Nanobody design against a Hymenobacter pyridoxamine 5'-phosphate oxidase family protein

The site on this Hymenobacter pyridoxamine 5'-phosphate oxidase family protein mixes aromatic and other nonpolar side chains with charged ones, across strands, a helix and a loop. A binder has to cover the oily surface without burying charges or backbone groups that then lack a partner. Every structure and every effect on binding described here is computed, not measured.

Target sequence: MAEQIAVSHDISKLVDKIKDIRIAMMTTVEPDGTLHSRPMFTHEPEANGTLWFFTEHDSKKIDEVQRDRRINLGYSKPEDNLYVAISGTANVVTDRAKIKELWTESLRGWFPKGQDDPNVALLKVTIDMGEFWDSPNATLLRAYTYAKAVLTGETYKAGPDEHAIVKP

Starting nanobody: QVQLVESGGGLVQAGGSLRLSCAASGSVSSIKNMGWYRQAPGKERELVAAITLSDGSTYYADSVKGRFTISRDNAKNTVYLQMNSLKPEDTAVYYCAAFGDFPGFPYWGQGTQVTVSS

Folding the sequences together gives this model.
């Protein structure tokens, strides 16, 4: 049976799954081509799929992104069998109005001077492509799927709500 | 990797004082700020005080201003929280936190109980 992977241009499901996880491993490209990753907290995604991350303006990741804007975001929530992979383009944003809009007091530990601290910066990520895997609880589904396959000869096939590629 | 060890918690009568300490070890050069959170039963963890290690700039929650003082000893990689005029509502587990290069991801200590009795 030929493998079928749903392809969508609608990012709404992808965004909803990102909201459910929030914590990503962001991978950037170093000047020597090395891939480096660190955890990043995803701010509430915009309806159009734009992702925002707070960072320090004087961090090395700012220089890396300015040199090579390609990034990857890996999201995982193993307890829900939920995984998301994002290929994106990052831009550095220091606009004070946008920083004030997104600011939360939980950031005060990194920026004790508050939202007006000149070292506050944002990474704006545009999603170029995303892929997600969102399976139901595997234990119960595996038992049901095995019994159905034995009785009917059908193999379990993930629907577009469980596995899809999104090209916005 | 950063390890944080708190000490100084305990039981104290209202109006009393306690001094909390938090010693950082491991990759301490990556730490830029340190602070104290507290969490009472059934409540969200809240930031009480923070200090910028490089210049000593401080932040205090309104509920503790004038009563609590955060300070640092950079030679020992240690921060202190001097808690004066304690009230029963200050009763909580107090957590040391360290803030490095990745906003949203503090390093946490194990916590120390502070109980203020009337």
């Amino acid at each position: 049976m030929a493998e079928q992977i749903a392809v969508s241009h609608d990012i709404s499901k992808l965004v909803d799954k990102i909201k459910d996880i929030r914590i990503a491993m962001m991978t950037t490209v170093e000047p020597d081509g090395t891939l480096h990753s660190r955890p990043m907290f995803t701010h509430e995604p915009e309806a159009n799929g734009t992702l925002w991350f707070f960072t320090e303006h004087d961090s090395k990741k700012i220089d890396e992104v300015q040199r090579d804007r390609r990034i990857n975001l890996g999201y995982s929530k193993p307890e829900d069998n939920l995984y998301v992979a994002i290929s994106g383009t990052a831009n550095v944003v220091t606009d004070r109005a946008k920083i004030k809009e997104l600011w939360t007091e939980s950031l005060r530990g990194w920026f004790p001077k508050g939202q007006d601290d000149p070292n506050v910066a944002l990474l704006k990520v545009t999603i170029d492509m995303g892929e997600f895997w969102d399976s139901p609880n595997a234990t119960l589904l595996r038992a049901y799927t095995y019994a159905k396959a034995v009785l009917t000869g059908e193999t379990y096939k993930a629907g577009p709500d469980e596995h899809a590629i999104v090209k916005p | 990797q950063v390890q944080l060890v708190e000490s100084g918690g305990g039981l104290v009568q209202a109006g009393g004082s306690l001094r909390l300490s938090c010693a950082a070890s491991g990759s301490v050069s990556s730490i830029k700020n340190m602070g104290w959170y507290r969490q009472a039963p059934g409540k969200e963890r809240e930031l009480v005080a923070a200090i910028t290690l490089s210049d000593g700039s401080t932040y205090y929650a309104d509920s503790v201003k004038g009563r609590f003082t955060i300070s640092r000893d950079n030679a020992k990689n240690t921060v202190y929280l001097q808690m004066n005029s304690l009230k029963p509502e200050d009763t909580a587990v107090y957590y040391c936190a360290a803030f490095g290069d990745f906003p949203g991801f503090p390093y946490w200590g194990q916590g120390t109980q502070v109980t203020v009795s009337s």

Numbering is sequential along each chain and follows no antibody scheme. Each candidate carries replacements in the parent, the best nanobody so far. At the outset, the binder's CDR3 lies over the target's Trp110 and neighboring strands, while CDR1 and CDR2 meet the target between Arg108 and Pro112.

The first candidate is Phe99Leu, in CDR3, where the phenylalanine rests on the target's Gly109 and Trp110. For binding, the replacement is predicted to be neutral, and the parent stays. Leucine reaches both residues too, suggesting that a nonpolar side chain can serve here without being aromatic.

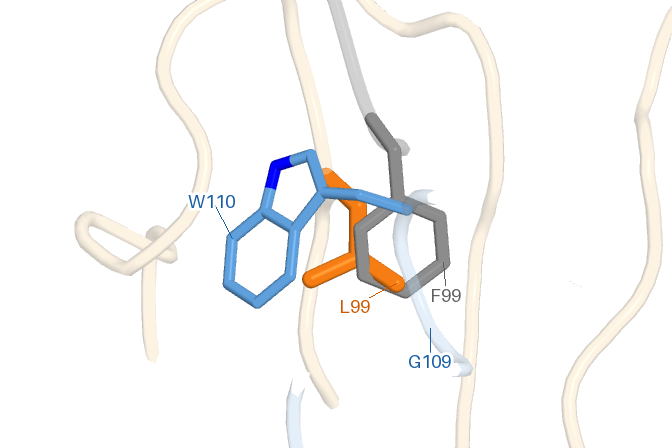
Phe99Leu beside the target's Gly109 and Trp110, with the old side chain in gray, the new one in orange and target residues in blue. These views use one predicted model apiece and draw its polar contacts as dashes; the text follows the consensus of the predictions, so the two can differ.

Phe99Asn replaces the same ring on the target's Gly109 and Trp110 with an amide. This variant's predicted binding is far weaker than the parent's. No reliable bound arrangement emerges, so its contacts cannot be read. Since leucine is tolerated, the likely problem is a polar group where nonpolar cover is needed.

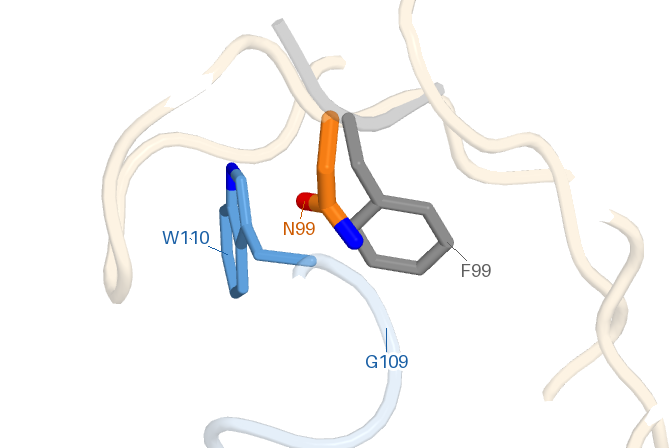
Phe99Asn, laid onto the parent's pose, with the target's Gly109 and Trp110.

Tyr59Phe removes the hydroxyl from a CDR2 ring lying against the target's Arg108 and Pro112. The computed effect on binding is neutral, and it is not kept. Both contacts survive, so the ring appears to do the work.

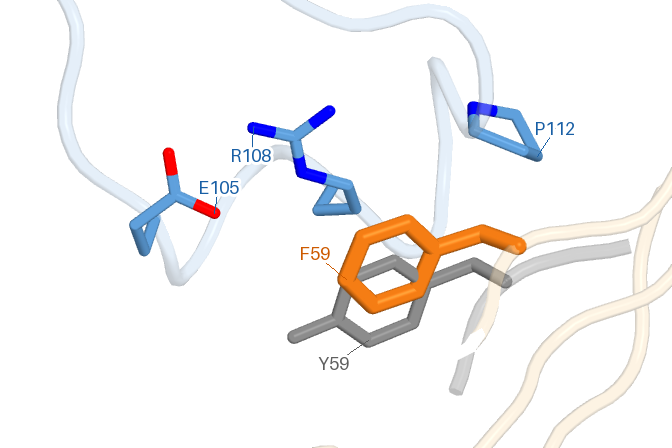
Tyr59Phe with the target's Glu105, Arg108 and Pro112.

Next comes Thr52Ser + Phe99Tyr + Phe102Leu + Pro106Thr. In the parent, Thr52 of CDR2 grazes the target's Pro112; in CDR3, Phe99 covers the target's Gly109 and Trp110, Phe102 meets its Arg38, and Pro106 its Trp110. The combination is predicted to be strongly detrimental. The binder has no dependable placement, and the loss cannot be assigned to any one replacement.

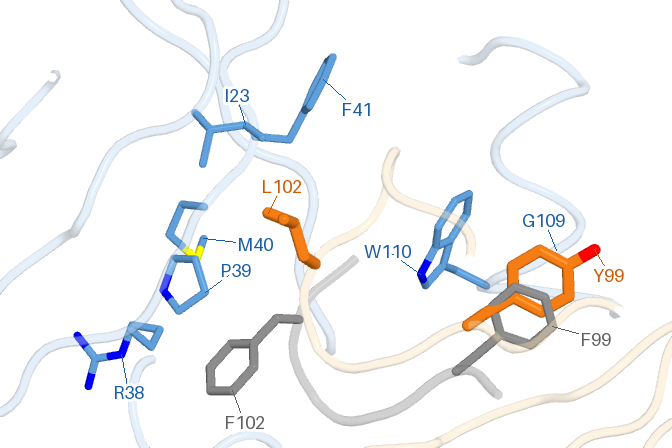
Phe102Leu and Phe99Tyr with target residues including Arg38, Phe41, Gly109 and Trp110.

Gly104Val adds a branched side chain in CDR3, where glycine only brushes the target's Phe41 and Trp110. Modelled binding is far stronger, and this candidate becomes the parent. The backbone of Val104 hydrogen-bonds to the target's Trp110, while the binder's Gly100 gives up its own bond to that residue. The binder's Phe102 leaves the target's Arg38 for a nonpolar pocket around its Phe54, and the binder's Pro103 moves off Phe54. CDR2 also closes in: Ala50 meets the target's Pro112, Ser57 touches its Lys113, and Asp55 forms a salt bridge with that lysine. Valine restricts the backbone more than glycine does, which may favor this different seating of the loop.

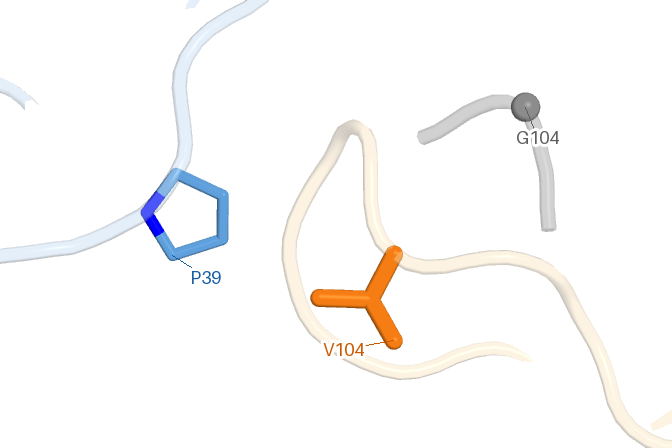
Gly104Val near the target's Pro39, with the old binder laid onto the new pose.

Phe102Tyr alters the ring now sitting among the target's Phe41, Phe54, Leu107, Trp110 and Phe111, with its backbone hydrogen-bonded to the target's Glu56. The predicted effect is favorable, and the replacement is carried forward. Tyrosine retains all these contacts, while the binder's Pro103 loses touch with the target's Ile23. A slightly longer side chain may fill the pocket better, but the contacts do not explain the gain.

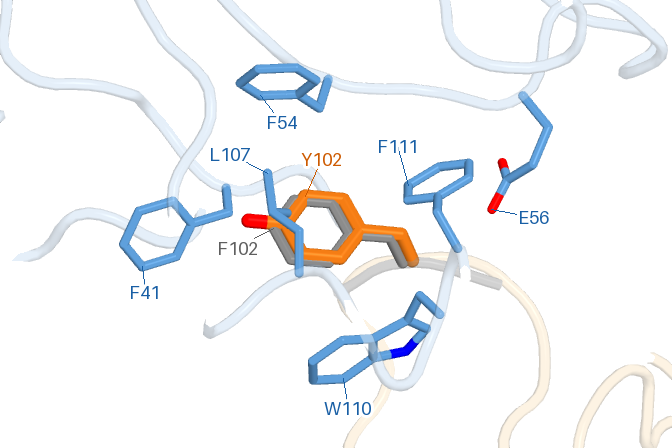
Phe102Tyr among the target's Phe41, Phe54, Glu56, Leu107, Trp110 and Phe111.

Val104Met lengthens a residue whose contribution is a backbone hydrogen bond to the target's Trp110. For binding, it is expected to be neutral, so valine stays. Methionine preserves the bond and reaches the target's Pro39, but the binder's Tyr59 slips off the target's Pro112. The position evidently has room for a longer nonpolar side chain.

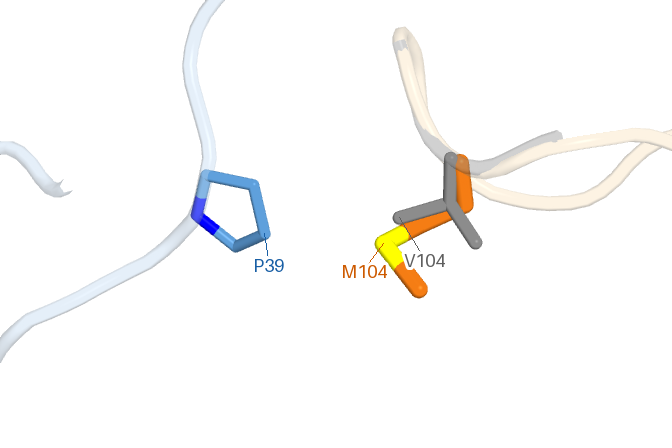
Val104Met beside the target's Pro39.

Pro103Arg changes the CDR3 residue seated on the target's Pro39, Met40 and Phe41. This variant's computed binding is weaker than the parent's. Arginine only skims the target's Pro39 and Trp110. The binder's Val104 gains contact with Pro39 but loses its hydrogen bond, and its Tyr102 parts from the target's Phe41 and Phe111. Proline probably both covers the nonpolar strand and holds its neighbors in position.

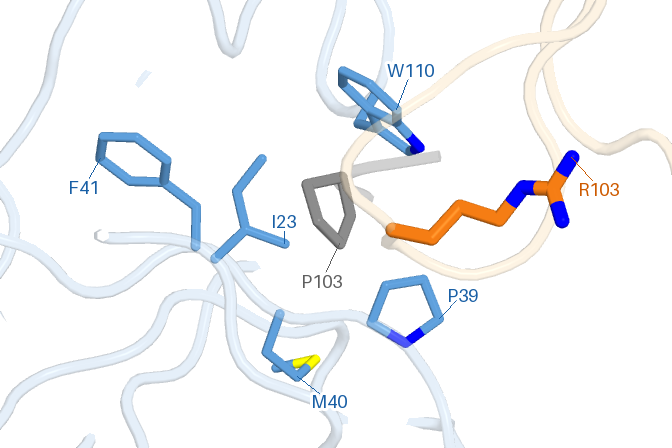
Pro103Arg with the target's Ile23, Pro39, Met40, Phe41 and Trp110.

Asp101Gly removes a CDR3 carboxylate that lies against the target's Glu56, which is also negative. The predicted effect is neutral, and the parent is unchanged. Glycine makes only glancing contact with the target's Glu56 and Trp110. Relief from repulsion may be offset by lost packing, or the repulsion may simply be mild.

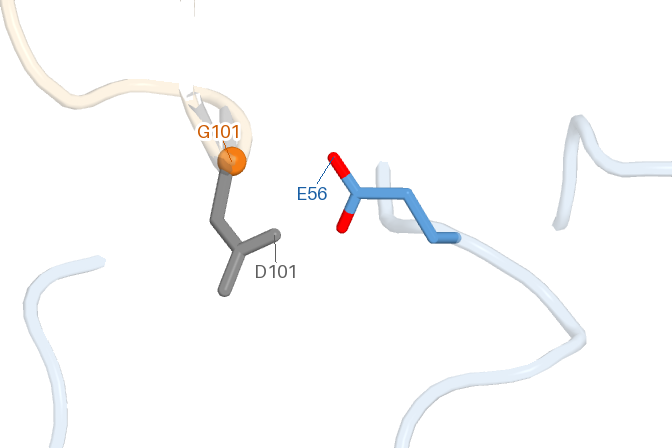
Asp101Gly beside the target's Glu56.

The next candidate is Asn33Ala + Thr52Asn + Phe99Asn + Tyr102Phe. In CDR1, Asn33 hydrogen-bonds to the backbone of the target's Gly109 and Trp110 and touches its Pro112. The binder's Thr52 grazes the target's Pro112 and Lys113, its Phe99 covers the target's Gly109 and Trp110, and its Tyr102 fills the pocket. Together the replacements are predicted to be strongly detrimental. Ala33 cannot make the side-chain hydrogen bonds, and although Asn52 settles on the target's Pro112, Asn99 loses the target's Gly109 and Phe102 loses its Phe41 and Glu56. The bond from the binder's Val104 also goes. Earlier candidates implicate both Asn99 and Phe102, but each replacement's share here is unknown.

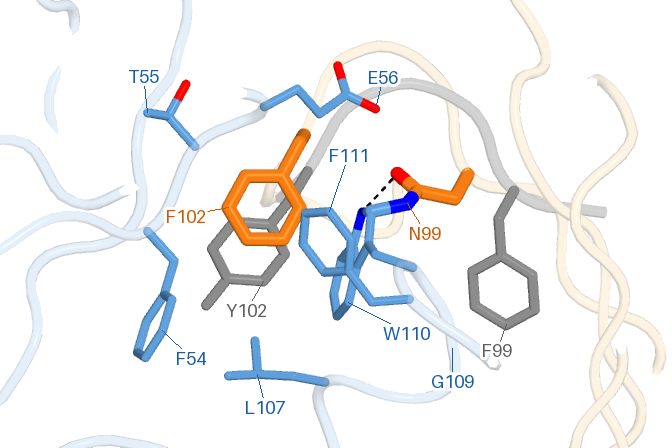
Tyr102Phe and Phe99Asn with target residues including Phe54, Leu107, Gly109, Trp110 and Phe111.

Pro103Lys returns to the proline on the target's Pro39, Met40 and Phe41. Modelled binding is weaker than the parent's. Lysine lies against the target's Trp110 instead, and the binder's Val104 moves onto the target's Ile23, Met40 and Phe41, losing its hydrogen bond. The binder's Tyr102 again leaves the target's Phe41 and Phe111. The resemblance to arginine suggests that a long, charged, flexible residue unsettles this turn, though charge and loss of rigidity cannot be separated.

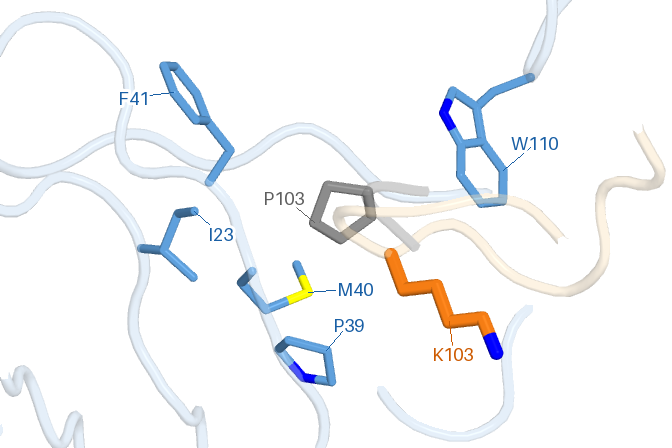
Pro103Lys with the target's Ile23, Pro39, Met40, Phe41 and Trp110.

Gly100Met adds bulk at a CDR3 position that only brushes the target's Trp110. Its computed effect is neutral, and it is not adopted. Methionine makes the same marginal contact, so its side chain probably points away from the interface.

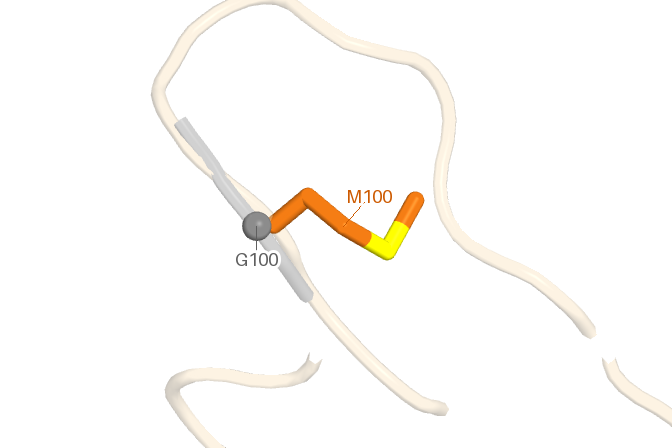
Gly100Met, with no target residue close enough to be drawn.

Phe105Leu changes a CDR3 residue that covers the target's Ile23 and Pro39 to Phe41 in the starting design but has no consistent contact in the parent. It is predicted to be neutral for binding, and the parent stays. Leucine just grazes the target's Trp110. With the loop reseated, the ring appears dispensable.

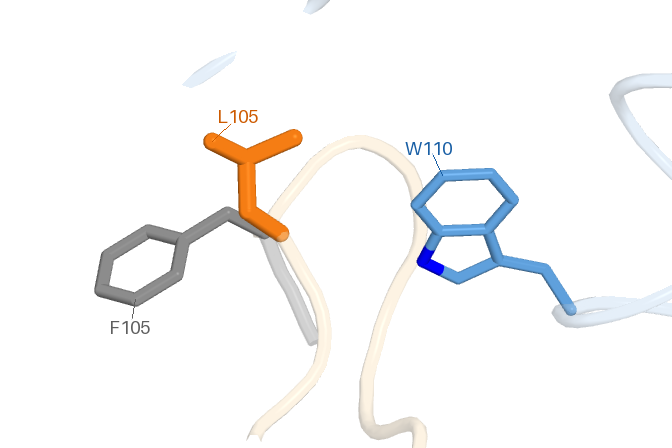
Phe105Leu near the target's Trp110.

Tyr59Lys substitutes a positive side chain for the ring on the target's Arg108 and Pro112. This variant's expected binding is weaker than the parent's. Lysine still touches Pro112 but brings its charge close to Arg108. The binder's framework Leu47 loses that arginine, and its Ser57 loses the target's Lys113. Given that phenylalanine is tolerated, repulsion and loss of the flat ring are the likely causes.

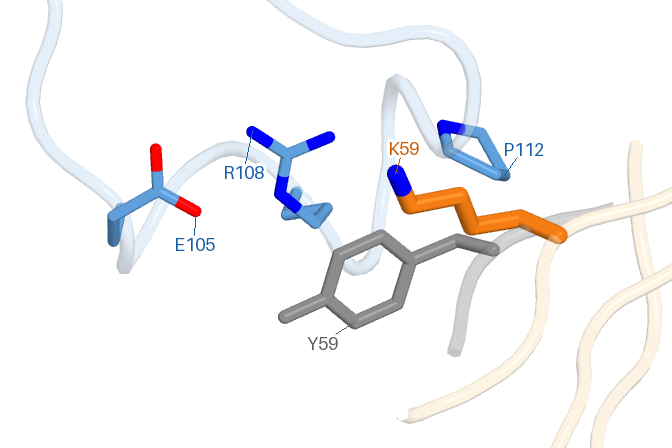
Tyr59Lys with the target's Glu105, Arg108 and Pro112.

Tyr102Ile puts a branched aliphatic residue in place of the ring held by the target's Phe41, Phe54, Leu107, Trp110 and Phe111. The predicted effect is detrimental. Isoleucine keeps the backbone bond to the target's Glu56 and lies against it and neighboring Thr55, but no longer reaches Phe41 or Leu107. The binder's Phe105 picks up the target's Ile23. Nonpolar character alone seems insufficient in a pocket that a ring spans more fully.

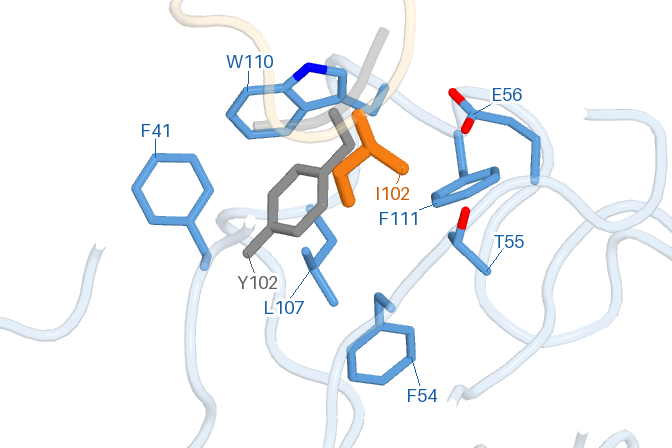
Tyr102Ile with the target's Phe41, Phe54, Thr55, Glu56, Leu107, Trp110 and Phe111.

In Thr52Val + Gly100Met + Asp101Gly + Val104Leu, the outgoing Thr52 grazes the target's Pro112 and Lys113, Gly100 brushes its Trp110, Asp101 adjoins its Glu56, and Val104 bonds through the backbone to its Trp110. The set is predicted to be beneficial and becomes the parent. Val52 now rests firmly on the target's Pro112 and Lys113, and Leu104 adds the target's Pro39 while keeping the hydrogen bond. Met100 and Gly101, each neutral alone, remain peripheral. Closer nonpolar packing is a plausible reason, but neither Val52 nor Leu104 is tested separately, and methionine at 104 also reaches Pro39 without benefit.

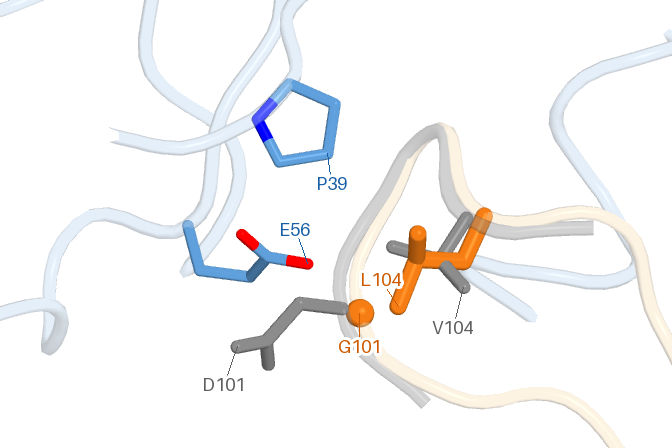
Val104Leu and Asp101Gly with the target's Pro39 and Glu56.

Ala50Pro + Asp55Lys + Met100Arg + Leu104Ser involves both CDR2 and CDR3. The binder's Ala50 touches the target's Pro112, Asp55 pairs with its Lys113, Met100 skims its Trp110, and Leu104 covers its Pro39 while bonding to Trp110. Computed binding is weaker than the parent's. Pro50 and Arg100 keep their predecessors' contacts, but Lys55 forfeits the salt bridge and Ser104 retains only the backbone bond. The binder's Val52, Tyr59 and Pro103 also lose some packing. New contacts, including a salt bridge from the binder's Lys32 to the target's Glu56, apparently fail to compensate, although no single replacement can be blamed.

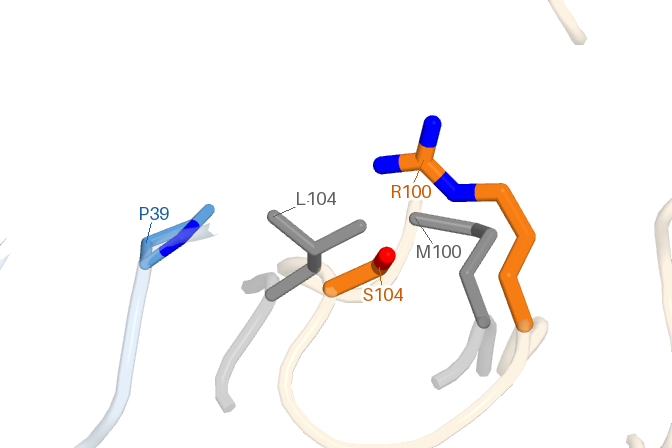
Leu104Ser and Met100Arg with the target's Pro39.

Val52Pro + Tyr59His + Tyr102Arg + Leu104Arg replaces the binder's residues on the target's Pro112 and Lys113, on its Arg108 and Pro112, in the aromatic pocket, and beside its Pro39 and Trp110, respectively. The predicted effect is strongly detrimental. The binder shifts: Arg102 is out of the pocket, Arg104 touches the target's Trp110 without the backbone bond, and Pro52 keeps only the target's Pro112. His59 hydrogen-bonds to the target's Glu105 and Arg108, and the binder's framework Tyr37 to the backbone of the target's Ser106 and Gly109. These polar contacts probably cannot make up for the lost nonpolar burial, though the individual effects are unresolved.

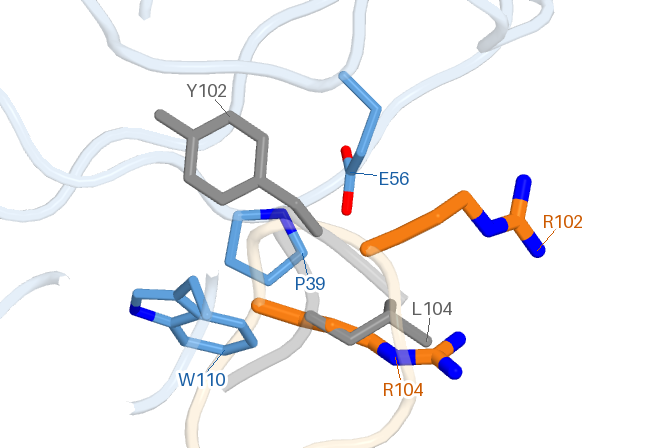
Tyr102Arg and Leu104Arg with the target's Pro39, Glu56 and Trp110, the old binder laid onto the new pose.

The best design overall is the starting nanobody with Thr52Val + Gly100Met + Asp101Gly + Phe102Tyr + Gly104Leu. Its predicted binding is far stronger than at the start, and its interface is modelled with confidence.

Final nanobody: QVQLVESGGGLVQAGGSLRLSCAASGSVSSIKNMGWYRQAPGKERELVAAIVLSDGSTYYADSVKGRFTISRDNAKNTVYLQMNSLKPEDTAVYYCAAFMGYPLFPYWGQGTQVTVSS

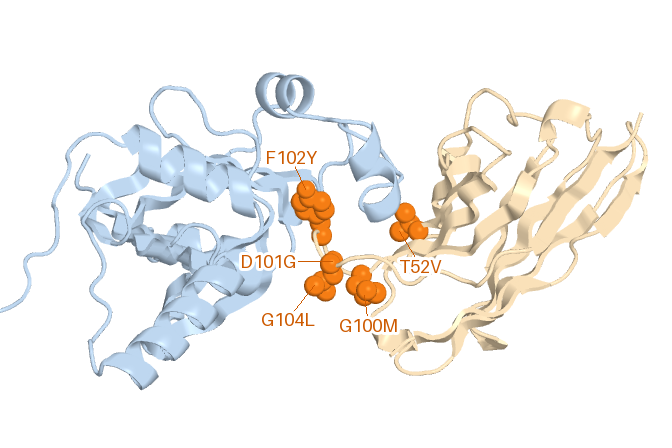
The final complex, with the target in pale blue, the binder in pale orange and side chains that differ from the start as orange spheres.

The predictions favor a binder built around the target's Trp110 and the adjoining pocket. In CDR3, they favor an aromatic residue at 102, tyrosine above phenylalanine, and proline at 103 over the target's Pro39 to Phe41. Position 104 suits valine, methionine or, within the best combination, leucine, with the backbone bonded to the target's Trp110. Position 99 calls for nonpolar cover from phenylalanine or leucine. Binder positions 100, 101 and 105 tolerate the single replacements tried.

Along the target's Arg108 to Lys113, the predictions favor an aromatic ring at binder position 59. The best design also has Asn33 bonding to the target's backbone, Ala50 and Val52 on its Pro112, Asp55 opposite its Lys113, Leu47 on its Arg108 and Pro106 on its Trp110, though none of these is tested alone. The predictions argue against asparagine at binder position 99, glycine at 104, isoleucine at 102, and long positive side chains at 59 or 103.